# A helical minibinder against a Paenibacillus montanisoli heme-binding protein

The surface covered by the binder consisted mainly of the target's N-terminal helix, with part of its C-terminal helix and a nearby strand and loops. The target was a heme-binding protein from Paenibacillus montanisoli, possibly a single domain of it, and the 65-residue binder met it with two helices.

Target sequence: MSLTLAKHLLAASVHKAVLMGLRCDIAIADEGGNMVAFYRMDQARAGDIEVSQNKAWSSVALKMPTSVIAQMAQPGGDAYGINTTNNGRVVILGGGIPLRSRNKVIGGVGVSGGTSAQDAEVADAAVQAFHYLASHAT

Starting binder sequence: ERERDRRRLERMIKLLKRQIRSLEEDLKRSTDGEVRKELERILAFFKDLLAEVKEEMRRDEEERQ

Predicted structure:
């Protein structure tokens, strides 16, 4: 995950958020879950800053979308209580998506500011740009 | 490897140009002042990023010569 790539992915999500009428915090993480780039839209809630960053981290650390983590963490699910691990860092809300190249997680995107479904849509804009840029003549 | 990196930069330039065009069309349709302000900020960001990628590609070509 380079800064240039992270800036590109981040801008794609910000554009989507604007068109949806949302005020989001948007984070791009590397393969270690470390922040590479962060964008706070004007009037985005301060409470969404850490949530967006932890969504990016959670998707990398668990190698799955945070929407999938959330489903598994429902009462009676196999991952019930996972949000209490890692000092409460695991986010069980949609909007975090791992970025995969050749079936390896190389980073993650995290979005917070709308509903979980809206956050996932905003994050998906970065995923689509990533897939375009990572595409090889296969 | 340099050839793969060049192709990735070319893909970035192509996508950025498309995204800039799309953003410019969105600005033409937008009538809300706050939405326009955000679109103008992102447009400037994309244009700066496009210039960065073009410069990176130009430097890479000079090193081969």
């Amino acid at each position: 995950m380079s800064l240039t790539l992270a800036k590109h992915l981040l801008a794609a999500s910000v554009h989507k958020a604007v068109l949806m009428g949302l005020r989001c915090d948007i984070a791009i993480a590397d393969e270690g879950g470390n922040m590479v780039a962060f964008y706070r839209m004007d009037q985005a809630r301060a409470g969404d800053i850490e949530v967006s960053q932890n969504k990016a981290w959670s998707s990398v650390a668990l190698k799955m979308p945070t929407s999938v983590i959330a489903q598994m963490a429902q009462p009676g699910g196999d991952a019930y209580g996972i949000n209490t691990t890692n000092n409460g860092r695991v986010v069980i809300l949609g909007g975090g998506i791992p970025l995969r190249s050749r079936n390896k997680v190389i980073g993650g995107v995290g979005v917070s500011g709308g509903t979980s479904a809206q956050d996932a849509e905003v994050a998906d804009a970065a995923v689509q740009a990533f897939h375009y840029l990572a595409s090889h003549a296969t | 490897e340099r050839e793969r990196d060049r192709r990735r930069l070319e893909r970035m330039i192509k996508l950025l140009k498309r995204q800039i065009r799309s953003l410019e069309e969105d600005l033409k349709r937008s009538t809300d002042g706050e939405v326009r302000k955000e679109l103008e900020r992102i447009l400037a960001f994309f244009k700066d990023l496009l210039a960065e990628v073009k410069e990176e590609m130009r430097r890479d070509e000079e090193e081969r010569q």

All structures and outcomes here came from computed predictions, not from measurements. Each candidate carried substitutions in the template, meaning the best binder so far, and was compared with it. Substitutions were carried forward only where stated.

## Around the target's Lys7, His8 and Ala11

The first candidate, p.Leu49Met/p.Glu52Lys, altered binder helix 2, where Leu49 lay against target Lys7 and His8, and Glu52 formed a salt bridge with Lys7. With this pair, the binder was predicted to bind far less avidly. It could not be placed reliably on the target. Repulsion between Lys52 and target Lys7 was a plausible cause, although the methionine could also have contributed.

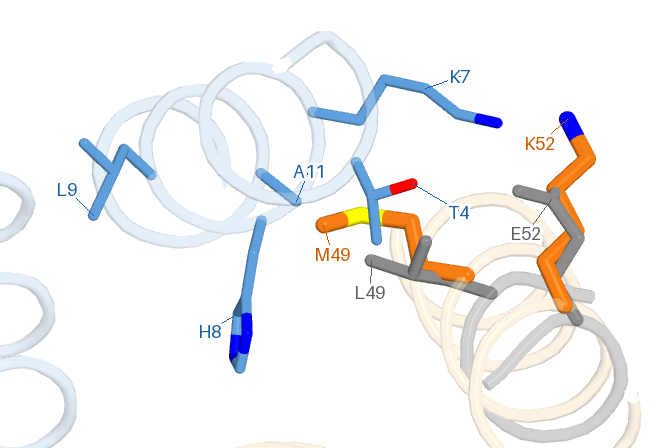
p.Leu49Met/p.Glu52Lys laid onto the earlier pose near target Lys7 and His8, with old side chains gray, new ones orange and target residues blue. In every panel, a dashed line is a polar contact in that particular model; the description keeps to bonds found in a majority of the models.

In p.Leu15Phe, the helix 1 leucine nestled among target His8, Ala129, Tyr132 and Leu133 became aromatic. Predicted affinity fell sharply relative to the template. No dependable binding pose emerged, suggesting that this space between the target's helices could not accommodate a rigid ring.

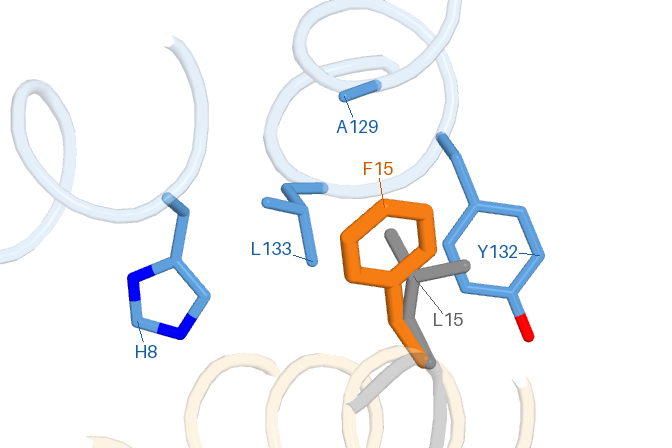
p.Leu15Phe with target His8, Ala129, Tyr132 and Leu133.

Next, p.Phe45Met replaced a helix 2 ring that rested on target Lys7 and Ala11. All told, this variant bound more strongly in the prediction, and it became the template. Met45 kept the Ala11 contact and reached target Tyr39, perhaps because a flexible chain followed the surface better. Binder Arg11 also shifted its hydrogen bonding from the backbone of target Ser135 to that of Leu133 and His136.

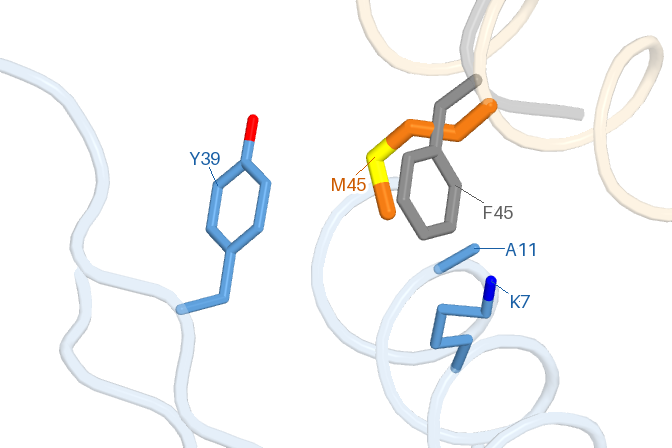
p.Phe45Met with target Lys7, Ala11 and Tyr39.

Candidate p.Gln19Asn/p.Phe46Tyr changed both helices. Gln19 had hydrogen-bonded to target His8, while Phe46 touched His8 and Ala11. With these substitutions, the binder was expected to bind less avidly. Asn19 made no lasting contact, and Tyr46 retained only Ala11. The shorter amide probably fell short of His8, but the two effects could not be separated.

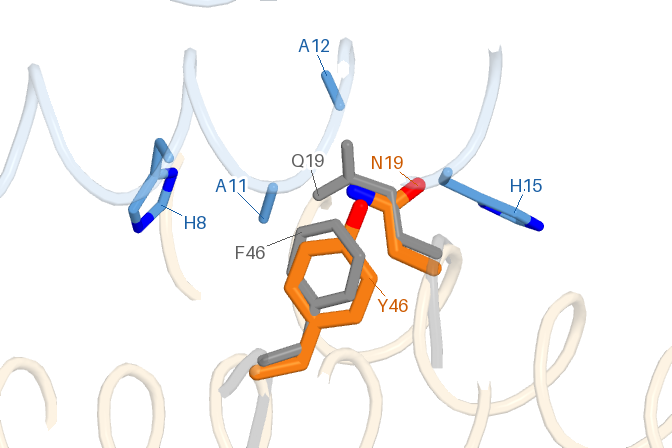
p.Gln19Asn/p.Phe46Tyr with target His8, Ala11, Ala12 and His15.

## Around the target's His15, Val18 and Arg23

The substitution p.Leu23Val shortened a helix 1 side chain lying against target His15. Computed affinity rose greatly, and this candidate became the template. Val23 still touched His15, while binder Glu38 lost target Tyr39 and Met41, and binder Phe46 lost His8. The smaller residue may have let the helices settle better, but the contacts did not explain the gain.

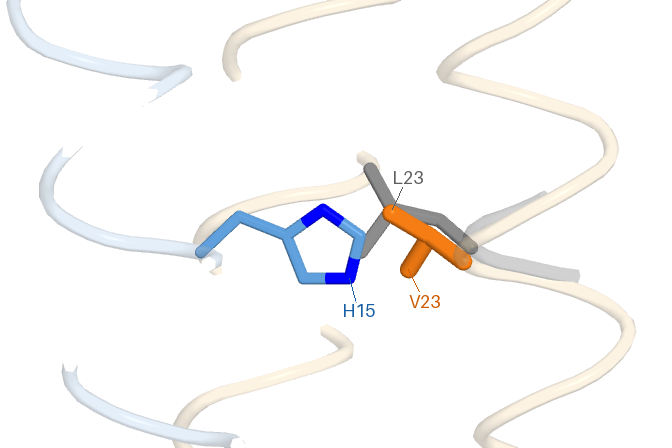
p.Leu23Val beside target His15.

In helix 2, p.Glu38Gly removed a side chain that leaned on target Val18 and paired with Arg23, while sitting near the like-charged Asp42. Overall, the variant was modelled as binding more weakly. Gly38 only grazed Val18, and binder Ile42 lost that residue, although binder Glu34 took up a salt bridge with Arg23. Reduced packing and glycine's poor helix propensity were likely reasons.

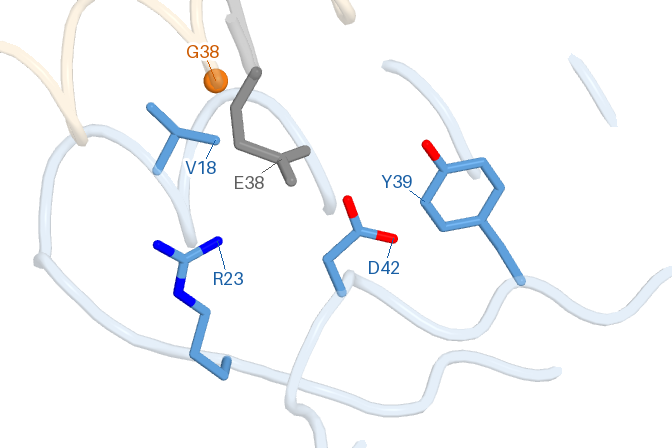
p.Glu38Gly with target Val18, Arg23, Tyr39 and Asp42.

Nearby, p.Val35Glu put a charge on a helix 2 residue that just brushed target Val18. With it, the binder was predicted to bind much as before. Glu35 was equally peripheral, so its charge could probably stay in water.

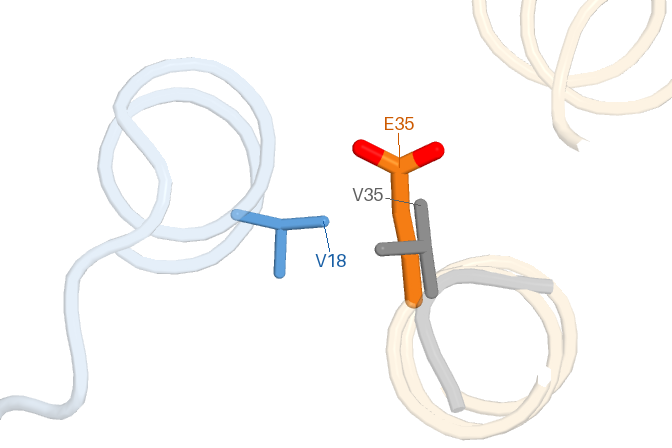
p.Val35Glu near target Val18.

## The middle and flanks of the site

Candidate p.Leu16Phe enlarged a helix 1 residue resting on target His8. Its predicted affinity dropped far below the template's. Phe16 still met His8, but binder Met12 lost target Thr4 and His8, and binder Ile42 lost Val18. The ring seemed to disturb the seating of neighbouring side chains, despite renewed contacts from binder Glu38 to target Tyr39 and Met41.

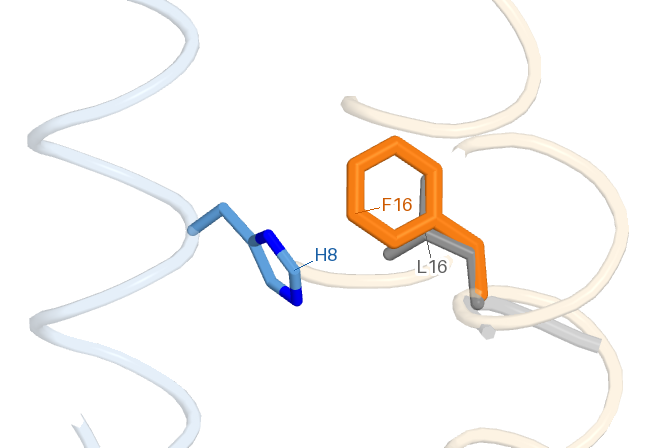
p.Leu16Phe beside target His8.

The pair p.Arg11Ala/p.Ile42Val trimmed both helices. Arg11 had lain along target Tyr132 and Leu133, and Ile42 against Val14, His15 and Val18. On balance, this variant was computed to bind more strongly, and both substitutions entered the template. Binder Ala11 touched target His136, and Val42 kept Val14 and His15. Binder Asp26 gained target Leu19, and Phe46 gained His15. Smaller side chains may have allowed a closer fit, though neither substitution could be credited alone.

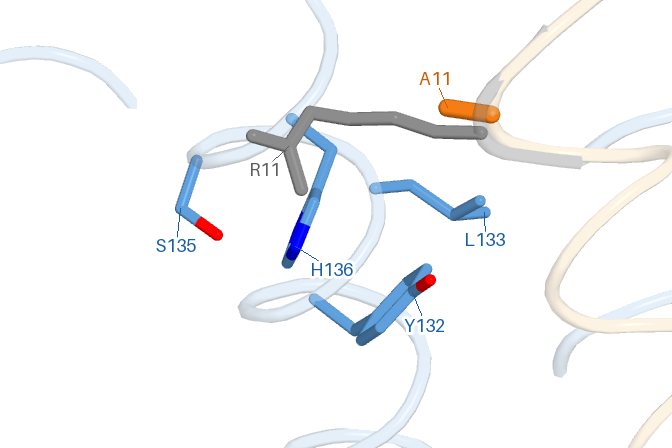
The p.Arg11Ala site with target Tyr132, Leu133, Ser135 and His136.

In p.Glu34Arg/p.Phe46Tyr, both changes lay in helix 2, where Glu34 skimmed target Arg23 and Phe46 covered Ala11 and His15. With them, the binder was expected to bind about as avidly as before. Arg34 lay against Arg23 despite their like charges, and Tyr46 added a hydrogen bond to His15. The effects could have been small or could have cancelled.

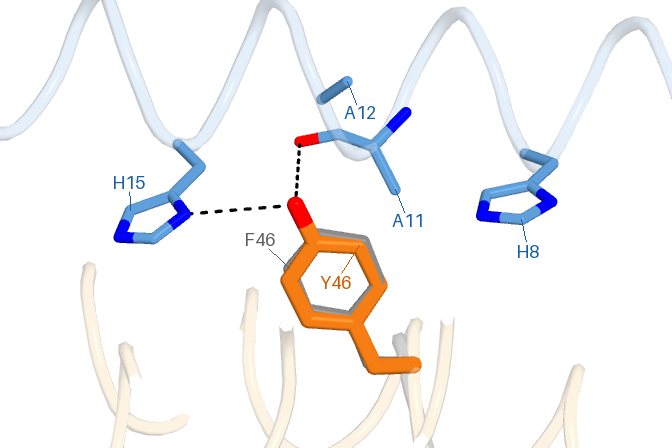
The p.Phe46Tyr site with target His8, Ala11, Ala12 and His15.

## The binder's N-terminus and the target's histidines

The substitution p.Asp5Glu lengthened an acid early in helix 1 that had no persistent partner on the target. Modelled affinity matched the template's. Glu5 likewise stayed clear of the target, which probably explained the indifference.

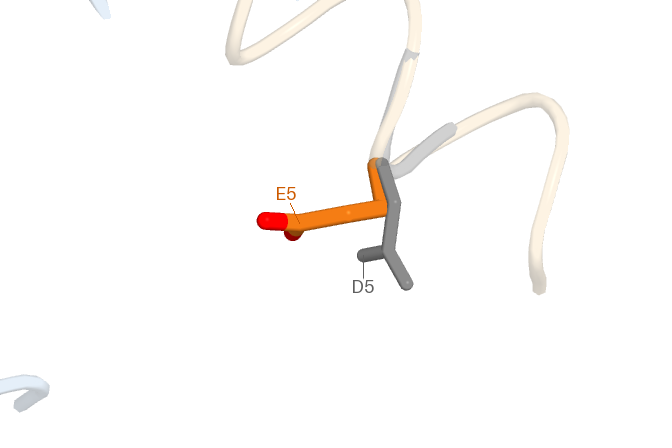
p.Asp5Glu, with no target residue close enough to draw.

On its own, p.Phe46Tyr added a hydroxyl to the ring covering target Ala11 and His15. All told, predicted binding was no different. Tyr46 kept both contacts and hydrogen-bonded to His15, a bond that perhaps only repaid the cost of taking the hydroxyl out of water. This cast suspicion on Asn19 in the earlier pairing, although that template was different.

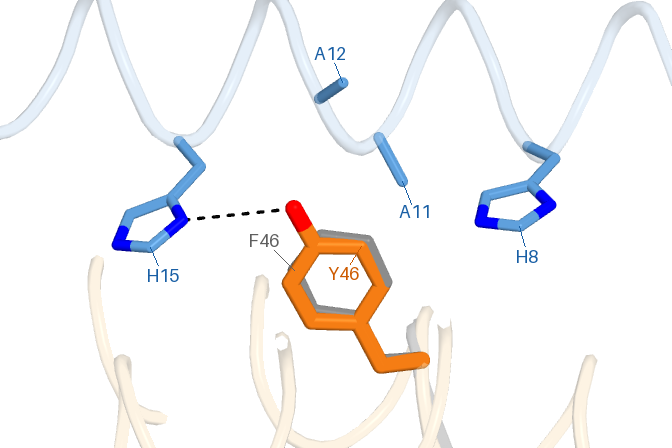
p.Phe46Tyr with target His8, Ala11, Ala12 and His15.

Candidate p.Leu16Asp exchanged the leucine on target His8 for a short acid. With it, the binder was predicted to bind essentially as before. Asp16 hydrogen-bonded to His8, while binder Gln19 lost its own bond to that histidine. One polar partner apparently stood in for another, suggesting that position 16 did not need to be hydrophobic.

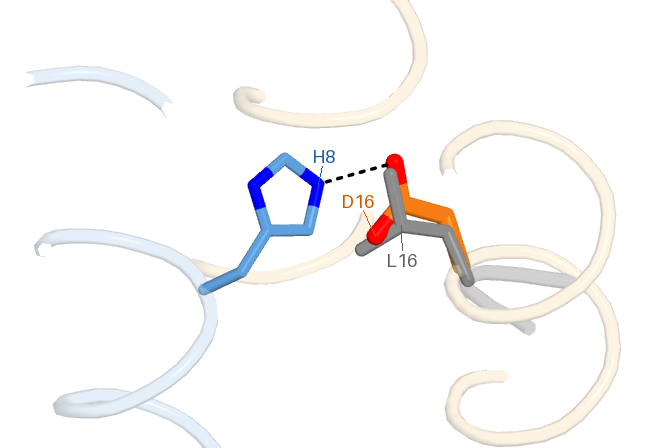
p.Leu16Asp beside target His8.

At the start of helix 1, p.Arg2Leu replaced a residue with no regular target contact. Computed affinity stayed level with the template's. Leu2 also found no partner, presumably lying too far from the interface to matter.

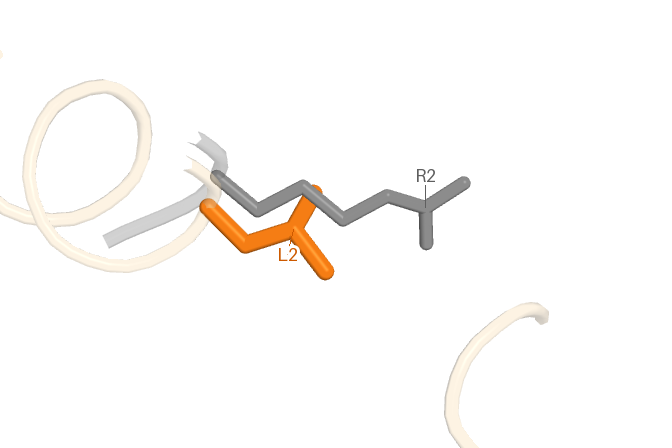
p.Arg2Leu, with no target residue within drawing range.

## Along the target's N-terminal helix and adjoining loop

The substitution p.Val35Leu extended the helix 2 residue at the fringe of target Val18. Overall, the variant bound no differently in the model. Leu35 made fuller contact with Val18, while binder Arg18 lost target Tyr132. As glutamate had also been neutral here, this rim position seemed to contribute little.

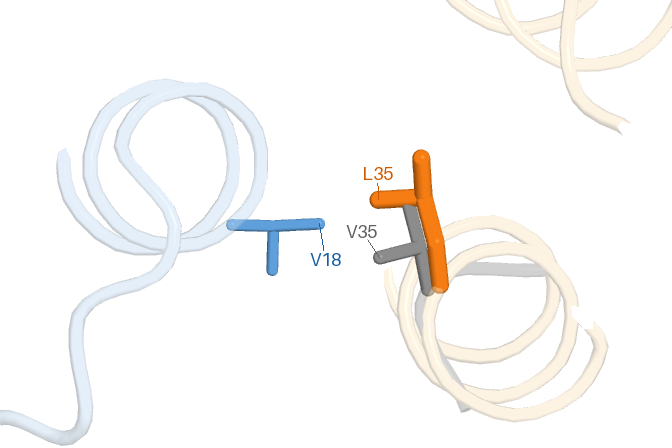
p.Val35Leu beside target Val18.

In p.Leu39Phe/p.Phe46Tyr, Leu39 had rested on target Val18, and Phe46 on Ala11 and His15. With both helix 2 changes, the binder was expected to bind about as avidly. Phe39 spread across target His15, Val18 and Leu19, and Tyr46 again bonded to His15. Binder Asp26 lost Leu19, so the larger ring may simply have traded one contact for another.

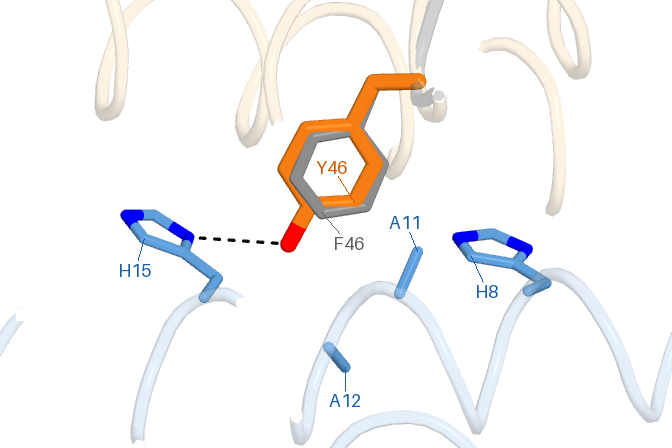
The p.Phe46Tyr site of this pair, with target His8, Ala11, Ala12 and His15.

Candidate p.Met12Phe/p.Phe46Tyr changed the helix 1 methionine touching target Thr4, His8 and Leu133, along with the ring over Ala11 and His15. Predicted affinity decreased. Phe12 kept the same partners, but Tyr46 left His15 and bonded to the backbone of target Ala12. Binder Leu15 lost Ala129, and Gln19 lost its bond to His8. Because Tyr46 alone had been neutral, the bulk of Phe12 was the likelier cause.

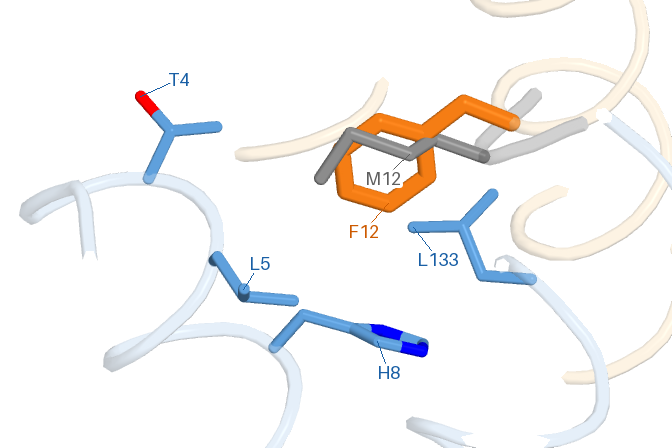
The p.Met12Phe site with target Thr4, Leu5, His8 and Leu133.

Taken alone, p.Glu34Arg reversed the charge of the helix 2 residue skimming target Arg23. All told, computed binding was about the same. Arg34 lay against Arg23, and binder Glu38 lost its salt bridge to that residue. Water probably screened the charges at this edge, making the pairing dispensable.

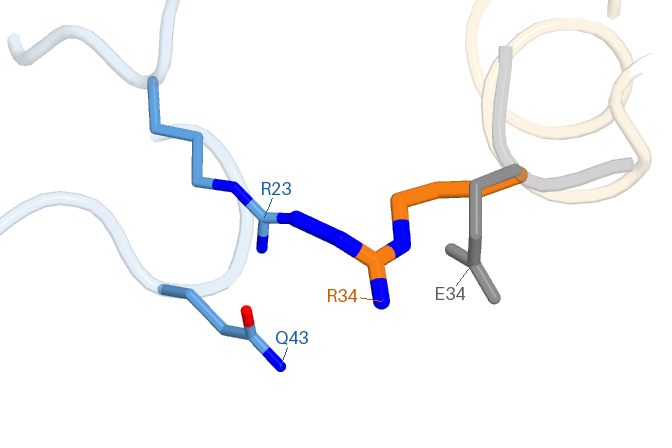
p.Glu34Arg with target Arg23 and Gln43.

The pair p.Leu16Gln/p.Glu52Asn replaced the leucine on target His8 and the glutamate that hydrogen-bonded to Thr4 and paired with Lys7. With these, the binder was predicted to bind less avidly. Gln16 still touched His8, but Asn52 had no stable partner. Binder Leu15 lost His8 and Ala129, and Gln19 lost its bond to His8. Since position 16 had tolerated aspartate, losing Glu52 was a plausible cause, though it was not isolated.

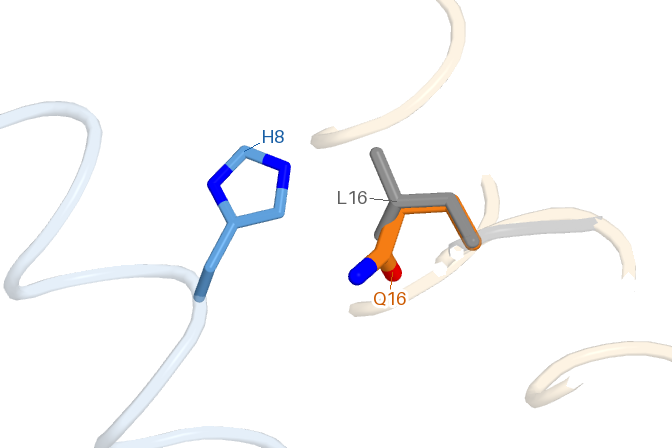
The p.Leu16Gln site beside target His8.

## The whole interface

The best design carried p.Arg11Ala/p.Leu23Val/p.Ile42Val/p.Phe45Met. It was predicted to bind far more strongly than the starting binder, with a confidently modelled interface.

Final binder sequence: ERERDRRRLEAMIKLLKRQIRSVEEDLKRSTDGEVRKELERVLAMFKDLLAEVKEEMRRDEEERQ

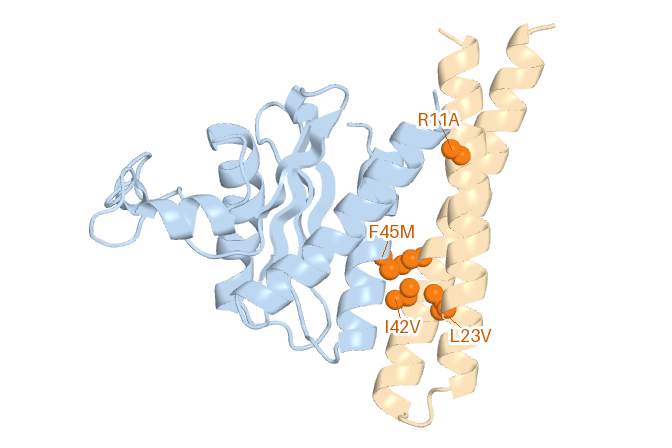
The final complex, with the target pale blue, the binder pale orange and side chains differing from the start as orange spheres.

The predictions favored compact or flexible hydrophobic side chains along the target's N-terminal helix. Binder Met12, Leu15, Leu16 and Leu49 surrounded target His8, with Leu15 also reaching the C-terminal helix. Valine at binder position 23, against target His15, gave the largest gain, and methionine suited position 45, over target Ala11, Val14 and Tyr39. Binder Ala11 and Val42 were favored as a pair, while position 46 accepted phenylalanine or tyrosine.

Among polar residues, the predictions favored keeping an acid at binder position 52 opposite target Lys7, and a hydrogen-bond partner for target His8, supplied by Gln19 or Asp16. Both inferences rested partly on paired substitutions. Position 38 preferred glutamate to glycine, apparently for more than its salt bridge.

The clearest thing to avoid was phenylalanine at binder positions 15 and 16, and probably 12, where space near target His8 appeared limited. Positions 2, 5, 34 and 35 tolerated the changes tried, and extra contacts at the rim brought no predicted benefit.